# Exploring mutations in a minibinder against a bacterial DUF4303 protein

The target is a bacterial DUF4303 domain-containing protein.

Target sequence: MLENIDLVKLIRDSAQNSFSELRKSNPTDEFCAFGLYSDEGAMTVCPSANTKEYLKEKCEKDPDDPLYYKWSPAEWKYEFSGHEWFNDVQQVIEQFHKSPHTDEQFTHFQGYLYDSCILALEQLRSDGFFQKCIVVFSVTDYLDDEKEISWIYRLNDPKEASEFENWVKDQED

Starting minibinder sequence: MKLEELAEILLNDWPNLSRDELYDLFAEYLEDDGSYRDFYYVFRELIKKGDITHEDSMRMFAIFFKAKNRLKRR

Structure prediction before any mutation:
Amino acid sequence: MLENIDLVKLIRDSAQNSFSELRKSNPTDEFCAFGLYSDEGAMTVCPSANTKEYLKEKCEKDPDDPLYYKWSPAEWKYEFSGHEWFNDVQQVIEQFHKSPHTDEQFTHFQGYLYDSCILALEQLRSDGFFQKCIVVFSVTDYLDDEKEISWIYRLNDPKEASEFENWVKDQED
Amino acid sequence: MKLEELAEILLNDWPNLSRDELYDLFAEYLEDDGSYRDFYYVFRELIKKGDITHEDSMRMFAIFFKAKNRLKRR
Repeated sequence: MLENIDLVKLIRDSAQNSFSELRKSNPTDEFCAFGLYSDEGAMTVCPSANTKEYLKEKCEKDPDDPLYYKWSPAEWKYEFSGHEWFNDVQQVIEQFHKSPHTDEQFTHFQGYLYDSCILALEQLRSDGFFQKCIVVFSVTDYLDDEKEISWIYRLNDPKEASEFENWVKDQED
Repeated sequence: MKLEELAEILLNDWPNLSRDELYDLFAEYLEDDGSYRDFYYVFRELIKKGDITHEDSMRMFAIFFKAKNRLKRR
């Protein structure tokens, strides 16, 4: 772990700047979602955002799984938009991976990164920053569905979060 | 496409690949039972060489993530 770095603050500032700039640059869009996505290798943290109109278009064009489009940041209109604000976060991530580390140290860093993303998003949510948007943190191939569900409950009203939970559980047999 | 072929293309040629070309490469790799774990180790070699910027790192993973999510639905 890198000494003297407040990763929660870095992620929070990055997310705040990216979404603020995006909303200012696109004032006619009706934003409905913001999110961060990472991966099970903990190699990046990337921003994404969606609009009501884009979500509607995607669901109409491919109506078989509308919750996929609602809850998958990589499919959103502004996936990867504002990523430049995350360069400082990326530097922290890459410094960890460049350094020698054990599997236990990797698992600890992975948890630290994901928890920092959630804490940053919670802080922005409590400030009213996201307004009525859903907020998503997603990890590619994360095999702990209960942890992902718990993240969504921390970031969203129970009504929205239960939709995600039911969707995830319906994909399990 | 197998990991060895993907690794050779990325390590030698990645700066010349467009977003769409990277997507197609990653999709082809993933469709041939390629794993994210093996891709991760190839990507670490790119980082160690110091030839890739933070922005390019994020972009490459964002494209890989997108391809993986789409194939997961099939």

All structures and binding changes described here are computed predictions, not measurements.

## Design 1: K66Y

Binder K66, on helix 4, touches target A74 and forms a salt bridge with target E79. The binder is changed by K66Y, and the predicted result is impaired binding.

The tyrosine cannot be placed reliably, so its contacts are unknown. Losing the positive charge opposite target E79 is a plausible cause. The starting sequence remains the template, the best design so far, on which the next is built.

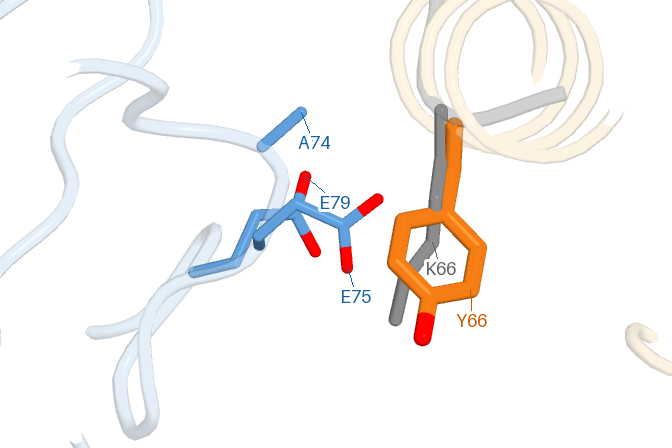
K66Y beside target A74, E75 and E79, with the old side chain in gray, the new one in orange and target residues in blue. The close-ups each come from a single predicted structure, whose polar contacts are dashed; only those that persist from model to model count as bonds in the text.

## Design 2: F65I

Binder F65, also on helix 4, rests against target Y37 and T140. In this binder, F65I greatly boosts predicted binding.

Isoleucine keeps the contact with target Y37 and extends along that strand to S38 and D39, while binder Y36 loses touch with target G41. A compact, branched side chain probably fits against the strand better than a broad ring. This design becomes the template.

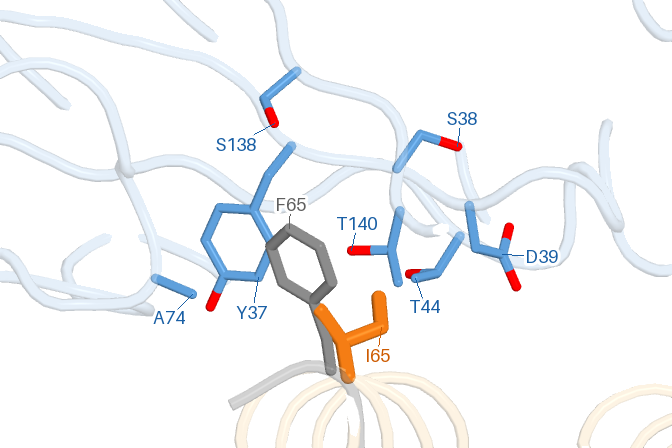
F65I with target Y37, S38, D39 and T140.

## Design 3: K68R and N69L

Binder K68 touches target T140 and forms a salt bridge with target D141, while binder N69 hydrogen-bonds to that same threonine. The model suggests that K68R with N69L leaves affinity higher than before.

Arginine preserves the salt bridge, and leucine settles against target Y68. Elsewhere, binder R37 pairs with target E40 and binder K48 reaches target K98. Covering a tyrosine ring with a nonpolar side chain may help, although neither mutation is tested alone. Both join the template.

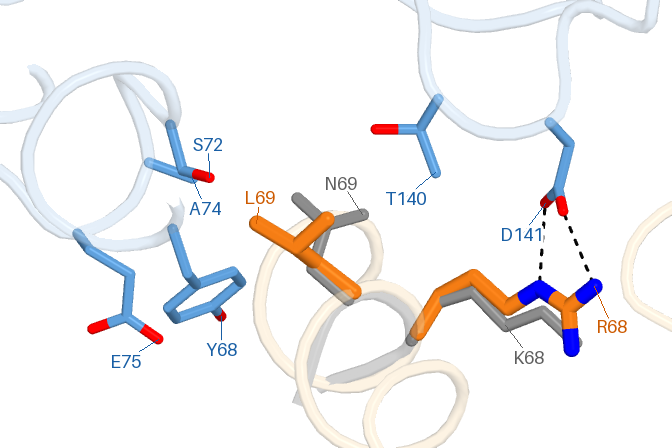
K68R and N69L with target Y68, T140 and D141.

## Design 4: R19Y and H54Y

Binder R19, on helix 2, forms a salt bridge with target E79. Binder H54, on helix 4, lies against Q90, Q91 and E94 of a target helix and hydrogen-bonds to E94. The R19Y/H54Y form is predicted to grip the target far less tightly.

Binder Y19 offers target E79 a hydrogen bond but no charge, and binder Y54 touches only target Q90. Weaker pairing with target E79 and E94 could explain the drop, though either mutation may dominate. The template is unchanged.

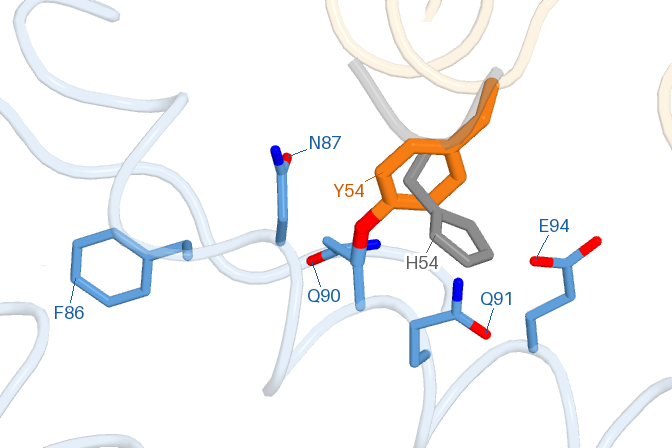
H54Y with target N87, Q90, Q91 and E94.

## Design 5: Y36K and H54T

In the template, binder Y36 on helix 3 touches target D141, and binder H54 hydrogen-bonds to target E94. The binder is changed by Y36K and H54T, and what follows in the model is weaker binding.

Lysine gains salt bridges with target E40 and D141. Threonine meets target N87 and Q90 but misses E94, and binder Y40 comes away from target M43. These losses may outweigh the new charge pairs. The design is set aside.

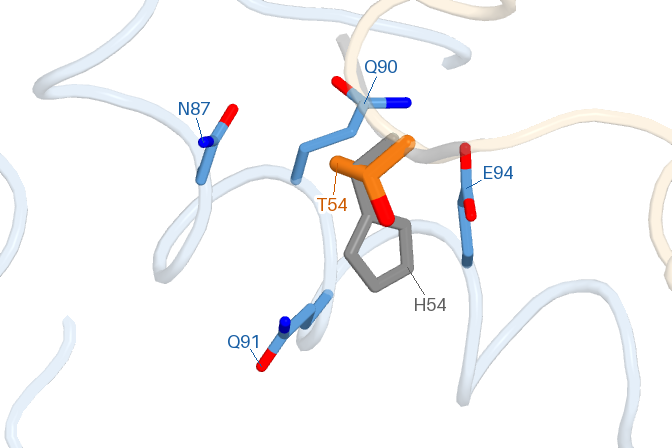
H54T with target N87, Q90, Q91 and E94.

## Design 6: Y40F and R70K

Binder Y40 covers target loop residues E40, G41 and M43, hydrogen-bonding to E40 and the G41 backbone. Binder R70 forms a salt bridge with target E75 but also sits near the positive target K58. Together, Y40F and R70K do not appreciably alter predicted binding.

Phenylalanine covers the same loop without the hydrogen bonds, and lysine finds no lasting partner. This suggests that the hydroxyl and the bridge to target E75 contribute little on balance. The template stays as it is.

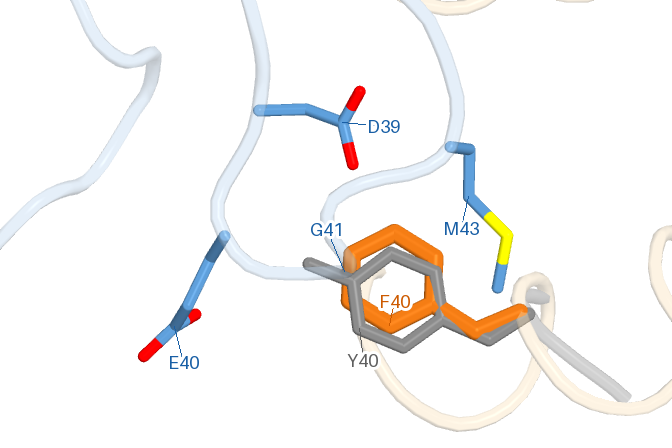
Y40F with target D39, E40, G41 and M43.

## Design 7: F61Y

Binder F61, on helix 4, sits against target D39, M43 and T44. The model suggests that F61Y leaves affinity lower than before.

Tyrosine retains target M43 and T44 but loses D39. Hydrogen bonds from binder Y40 to target E40 and from binder R44 to target H97 also disappear. The site may be too tight for an added hydroxyl, so that neighboring residues shift. The mutation is dropped.

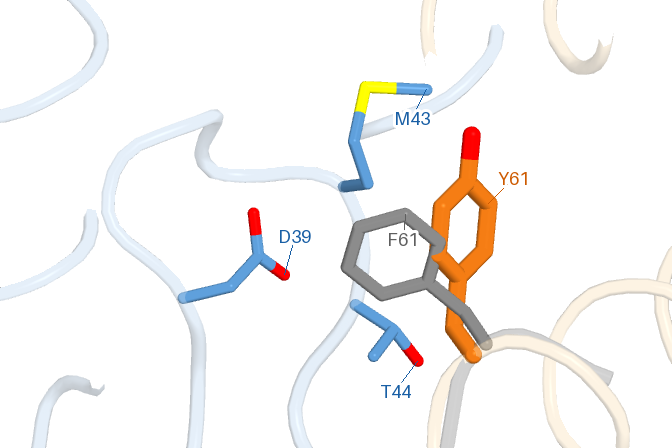
F61Y with target D39, M43 and T44.

## Design 8: Y36K and F61A

Binder Y36 touches target D141, and the ring of binder F61 meets target D39, M43 and T44. The Y36K/F61A form is predicted to grip the target more tightly.

Lysine forms a salt bridge with target E40 and still touches D141, while alanine stays in contact with target M43 and T44. Binder F39 now reaches target M43, binder H54 reaches target N87, and binder S57 hydrogen-bonds to target Q90. Removing the ring may let the helices seat more snugly, which would fit the F61Y result, but the lysine may also contribute. Both mutations enter the template.

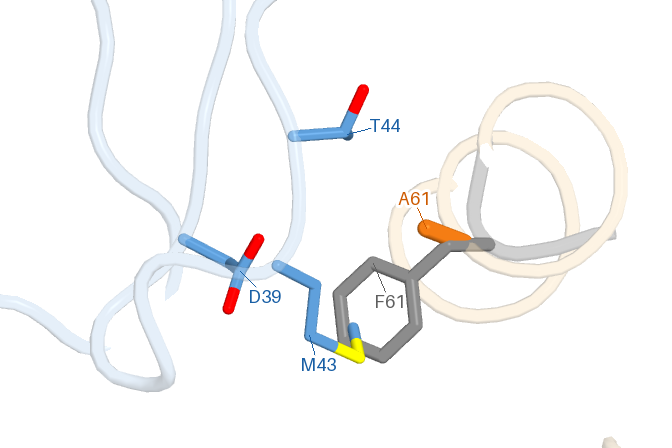
F61A with target D39, M43 and T44.

## Design 9: F39Y and F64W

Binder F39 leans on target M43, which binder F64 only grazes. The binder is changed by F39Y and F64W, and the computed consequence is impaired binding.

Neither new ring holds a consistent contact with the target, and binder K36, H54 and R68 lose some of their packing. Extra bulk or polarity near the target methionine probably disturbs the fit. The template keeps both phenylalanines.

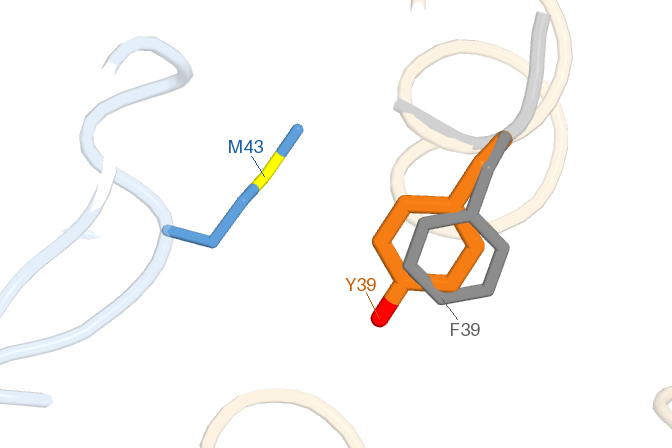
F39Y with target M43.

## Design 10: M58T and R73I

Binder M58 nestles among target C46, F80, H83, F86 and Q90. Binder R73 forms salt bridges with target D62 and D65, touches target Y68 and hydrogen-bonds to target Y69. In this binder, M58T with R73I reduces predicted binding.

Threonine hydrogen-bonds to target T44 and Q90 but packs only against F80, while isoleucine keeps only target Y68. A poorly filled pocket, the lost salt bridges or both could be responsible. Neither mutation is kept.

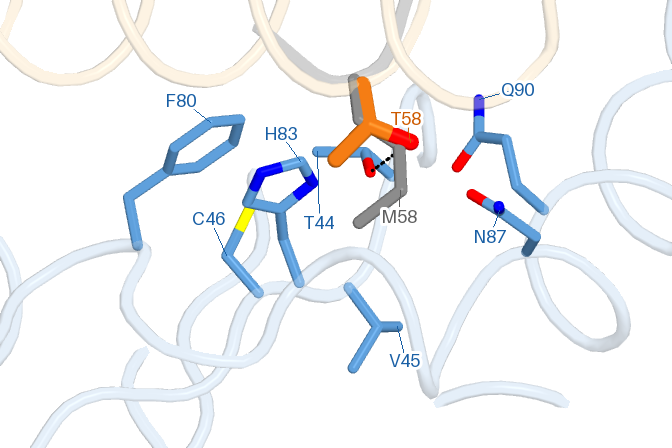
M58T with target T44, C46, F80, H83 and Q90.

## Design 11: F39M and F43M

Binder F39 and F43, a turn apart on helix 3, both press on target M43. The model suggests that F39M with F43M lowers affinity.

The binder's new methionine at position 43 still touches target M43, but the one at 39 has no stable contact. Binder A61 also leaves that target residue, and binder Y40 loses its hydrogen bond to target E40. Flexible chains may support this patch less well than rigid rings. The template stands.

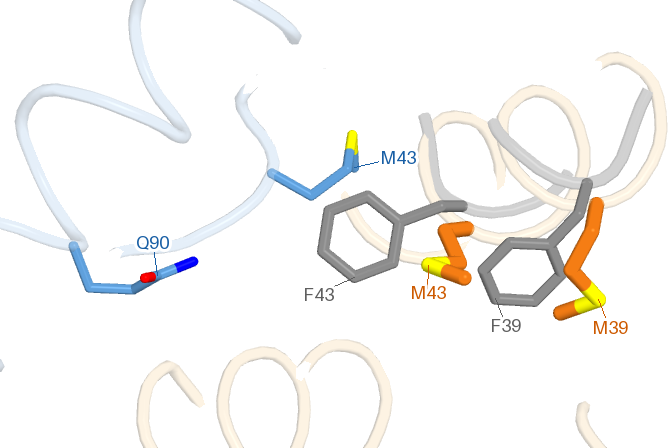
Binder mutations F39M and F43M with target M43 and Q90.

## Design 12: H54T and R59M

Binder H54 spans target N87, Q90, Q91 and E94, while binder R59 lies against target F80. The H54T/R59M form is expected to grip the target about as tightly as the template.

Methionine keeps the contact with target F80, and this time threonine holds the hydrogen bond to target E94. That bond is missing in designs 4 and 5, so it may matter more than the histidine itself. Neither mutation is adopted.

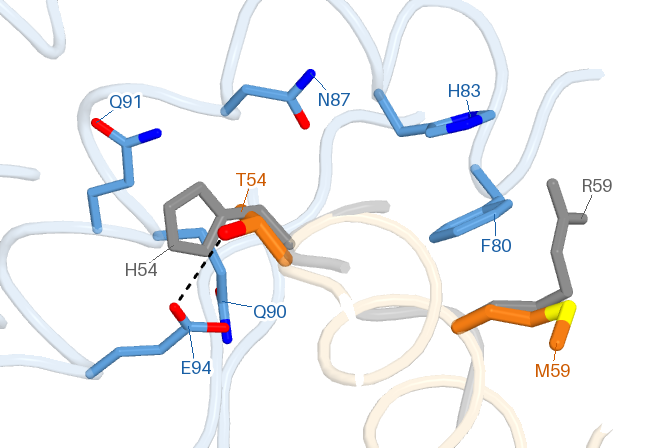
H54T and R59M with target F80, N87, Q90 and E94.

## Design 13: R68E and R70Q

Binder R68 and R70 form salt bridges with target D141 and E75, respectively. The binder is changed by R68E and R70Q, with essentially no net effect on predicted binding.

Glutamate touches target T140 despite the like charge of D141 nearby, and glutamine hydrogen-bonds to target E75. Binder K72 gains packing against target D141, which may soften the charge reversal. The template retains its arginines.

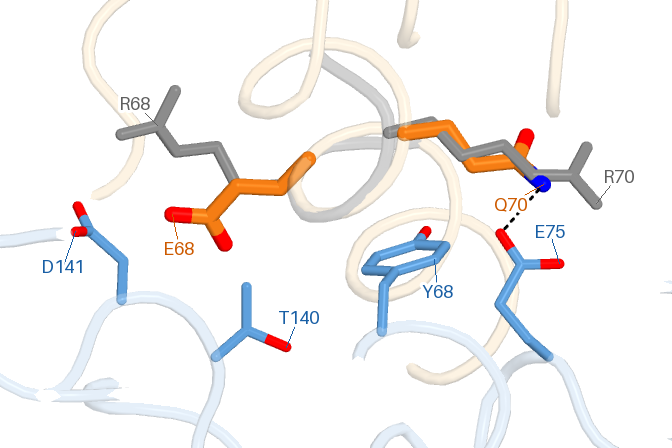
R68E and R70Q with target Y68, E75, T140 and D141.

## Design 14: F43M

Binder F43, which rests on target M43, is now mutated alone. In this binder, F43M sharply reduces predicted binding.

The replacement still touches target M43, but binder F39 no longer does. Binder Y40 loses its hydrogen bond to target E40, and binder H54 parts from target N87. The ring probably braces the surrounding interface. The contacts do not explain why design 11, which also carries F39M, suffers less. F43 stays in the template.

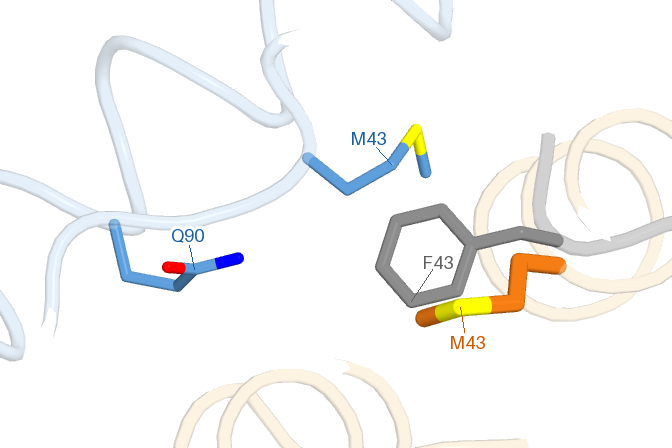
Binder mutation F43M with target M43 and Q90.

## Design 15: S57M and R70S

Binder S57 hydrogen-bonds to target Q90 and E94, and binder R70 pairs with target E75. The model suggests that S57M with R70S leaves affinity below that of the template.

Methionine touches target E94 without those hydrogen bonds, and the new serine has no regular partner. Binder K66 also loses its salt bridge with target E79. Since designs 6 and 13 tolerate replacing binder R70, S57M is the likelier cause, though it is not isolated. Both are discarded.

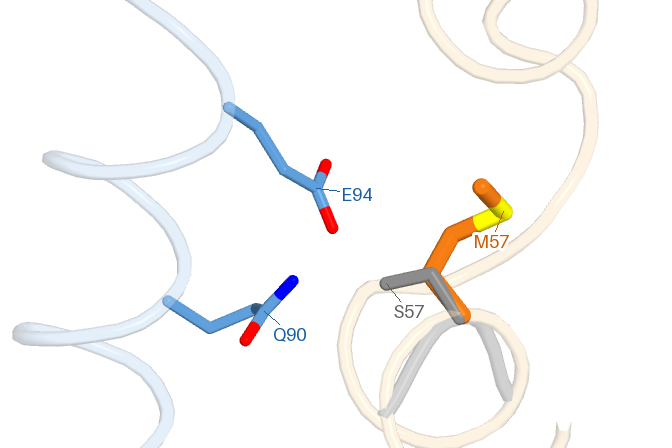
S57M with target Q90 and E94.

## Design 16: R68A and K72I

Binder R68 and K72, near the end of helix 4, both form salt bridges with target D141. The R68A/K72I form is predicted to hold the target about as tightly as before.

Alanine only brushes target T140, and isoleucine rests against target D141. Binder K36 also loses its bridge to target E40. These charge pairs seem to add little, perhaps because water competes for them. The template is retained.

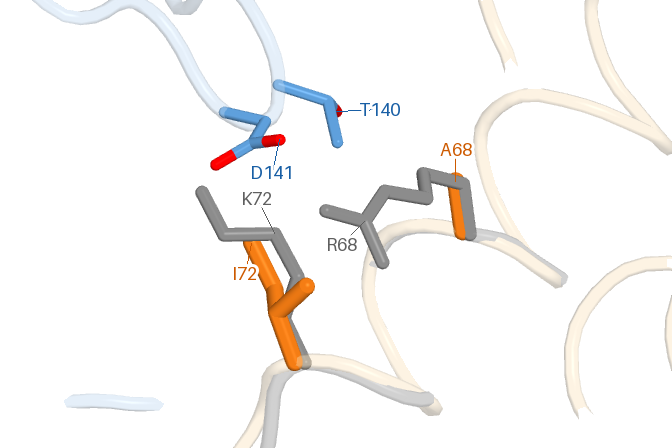
R68A and K72I with target T140 and D141.

## Design 17: Y40L and R70L

Binder Y40 lies across target E40, G41 and M43, and binder R70 bridges to target E75. The binder is changed by Y40L and R70L, and the modelled result is weaker binding.

Binder L40 keeps target G41 and M43 but loses E40, while binder L70 scarcely reaches target E75. Binder K66 separates from target E79. Given that phenylalanine is tolerated in design 6, position 40 may need a ring, although the other losses could also matter. Neither mutation is carried forward.

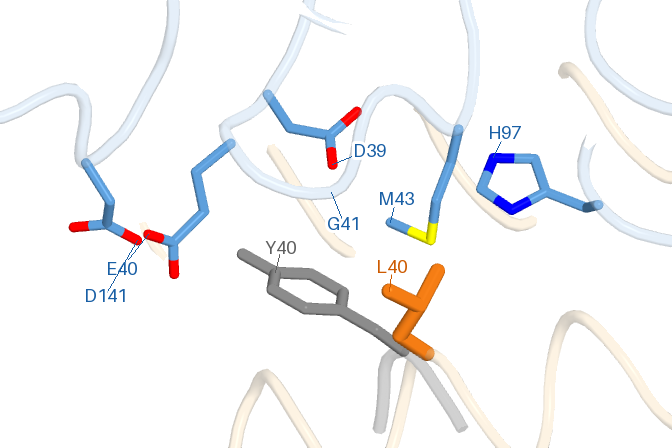
Y40L with target E40, G41 and M43.

## Design 18: S35E

Binder S35 sits in the loop just before helix 3 and has no persistent contact with the target. In this binder, S35E reduces predicted binding.

Glutamate makes no lasting contact either, so the contacts do not explain the result. The template keeps its serine.

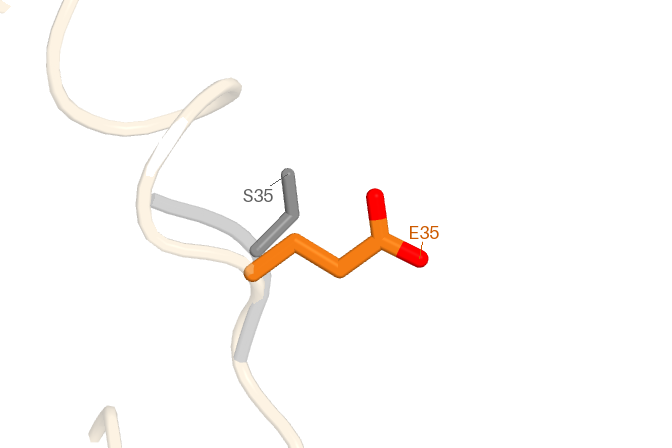
S35E, with no target residue close enough to be drawn.

## The final design

Design 8 is the best overall. It carries Y36K, F61A, F65I, K68R and N69L, and is predicted to bind far better than the starting minibinder, through a confidently modelled interface.

Final sequence: MKLEELAEILLNDWPNLSRDELYDLFAEYLEDDGSKRDFYYVFRELIKKGDITHEDSMRMAAIFIKARLRLKRR

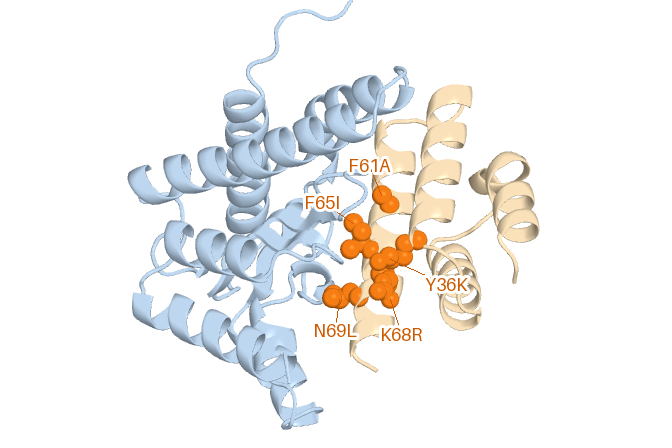
The final complex, with the target in pale blue, the binder in pale orange and side chains that differ from the start as orange spheres.

## What this target wants from a binder

Binder helices 3 and 4 carry the interface. On helix 4, the predictions favor compact nonpolar side chains: most clearly isoleucine at 65, along target Y37 to D39, and probably alanine at 61, beside target M43 and T44. On helix 3, they favor rings around target M43, especially binder F43, supported by F39 and either tyrosine or phenylalanine at 40.

With less certainty, because the mutations come in pairs, they favor methionine at binder position 58 in the pocket around target F80, and leucine at 69 against target Y68. Binder positions 54 and 57 appear to need modestly sized polar groups that hydrogen-bond to target E94.

Positive charge looks worth keeping at binder 66, opposite target E79, and possibly at binder 73, opposite target D62 and D65. It seems more dispensable at binder 68, 70 and 72, and the separate value of binder K36 is unresolved.

Among single binder mutations, the predictions argue against methionine at 43, tyrosine at 61 or 66, and glutamate at 35. The paired mutations also caution against adding bulk at 54, 57 or 64 and shortening the side chain at 58.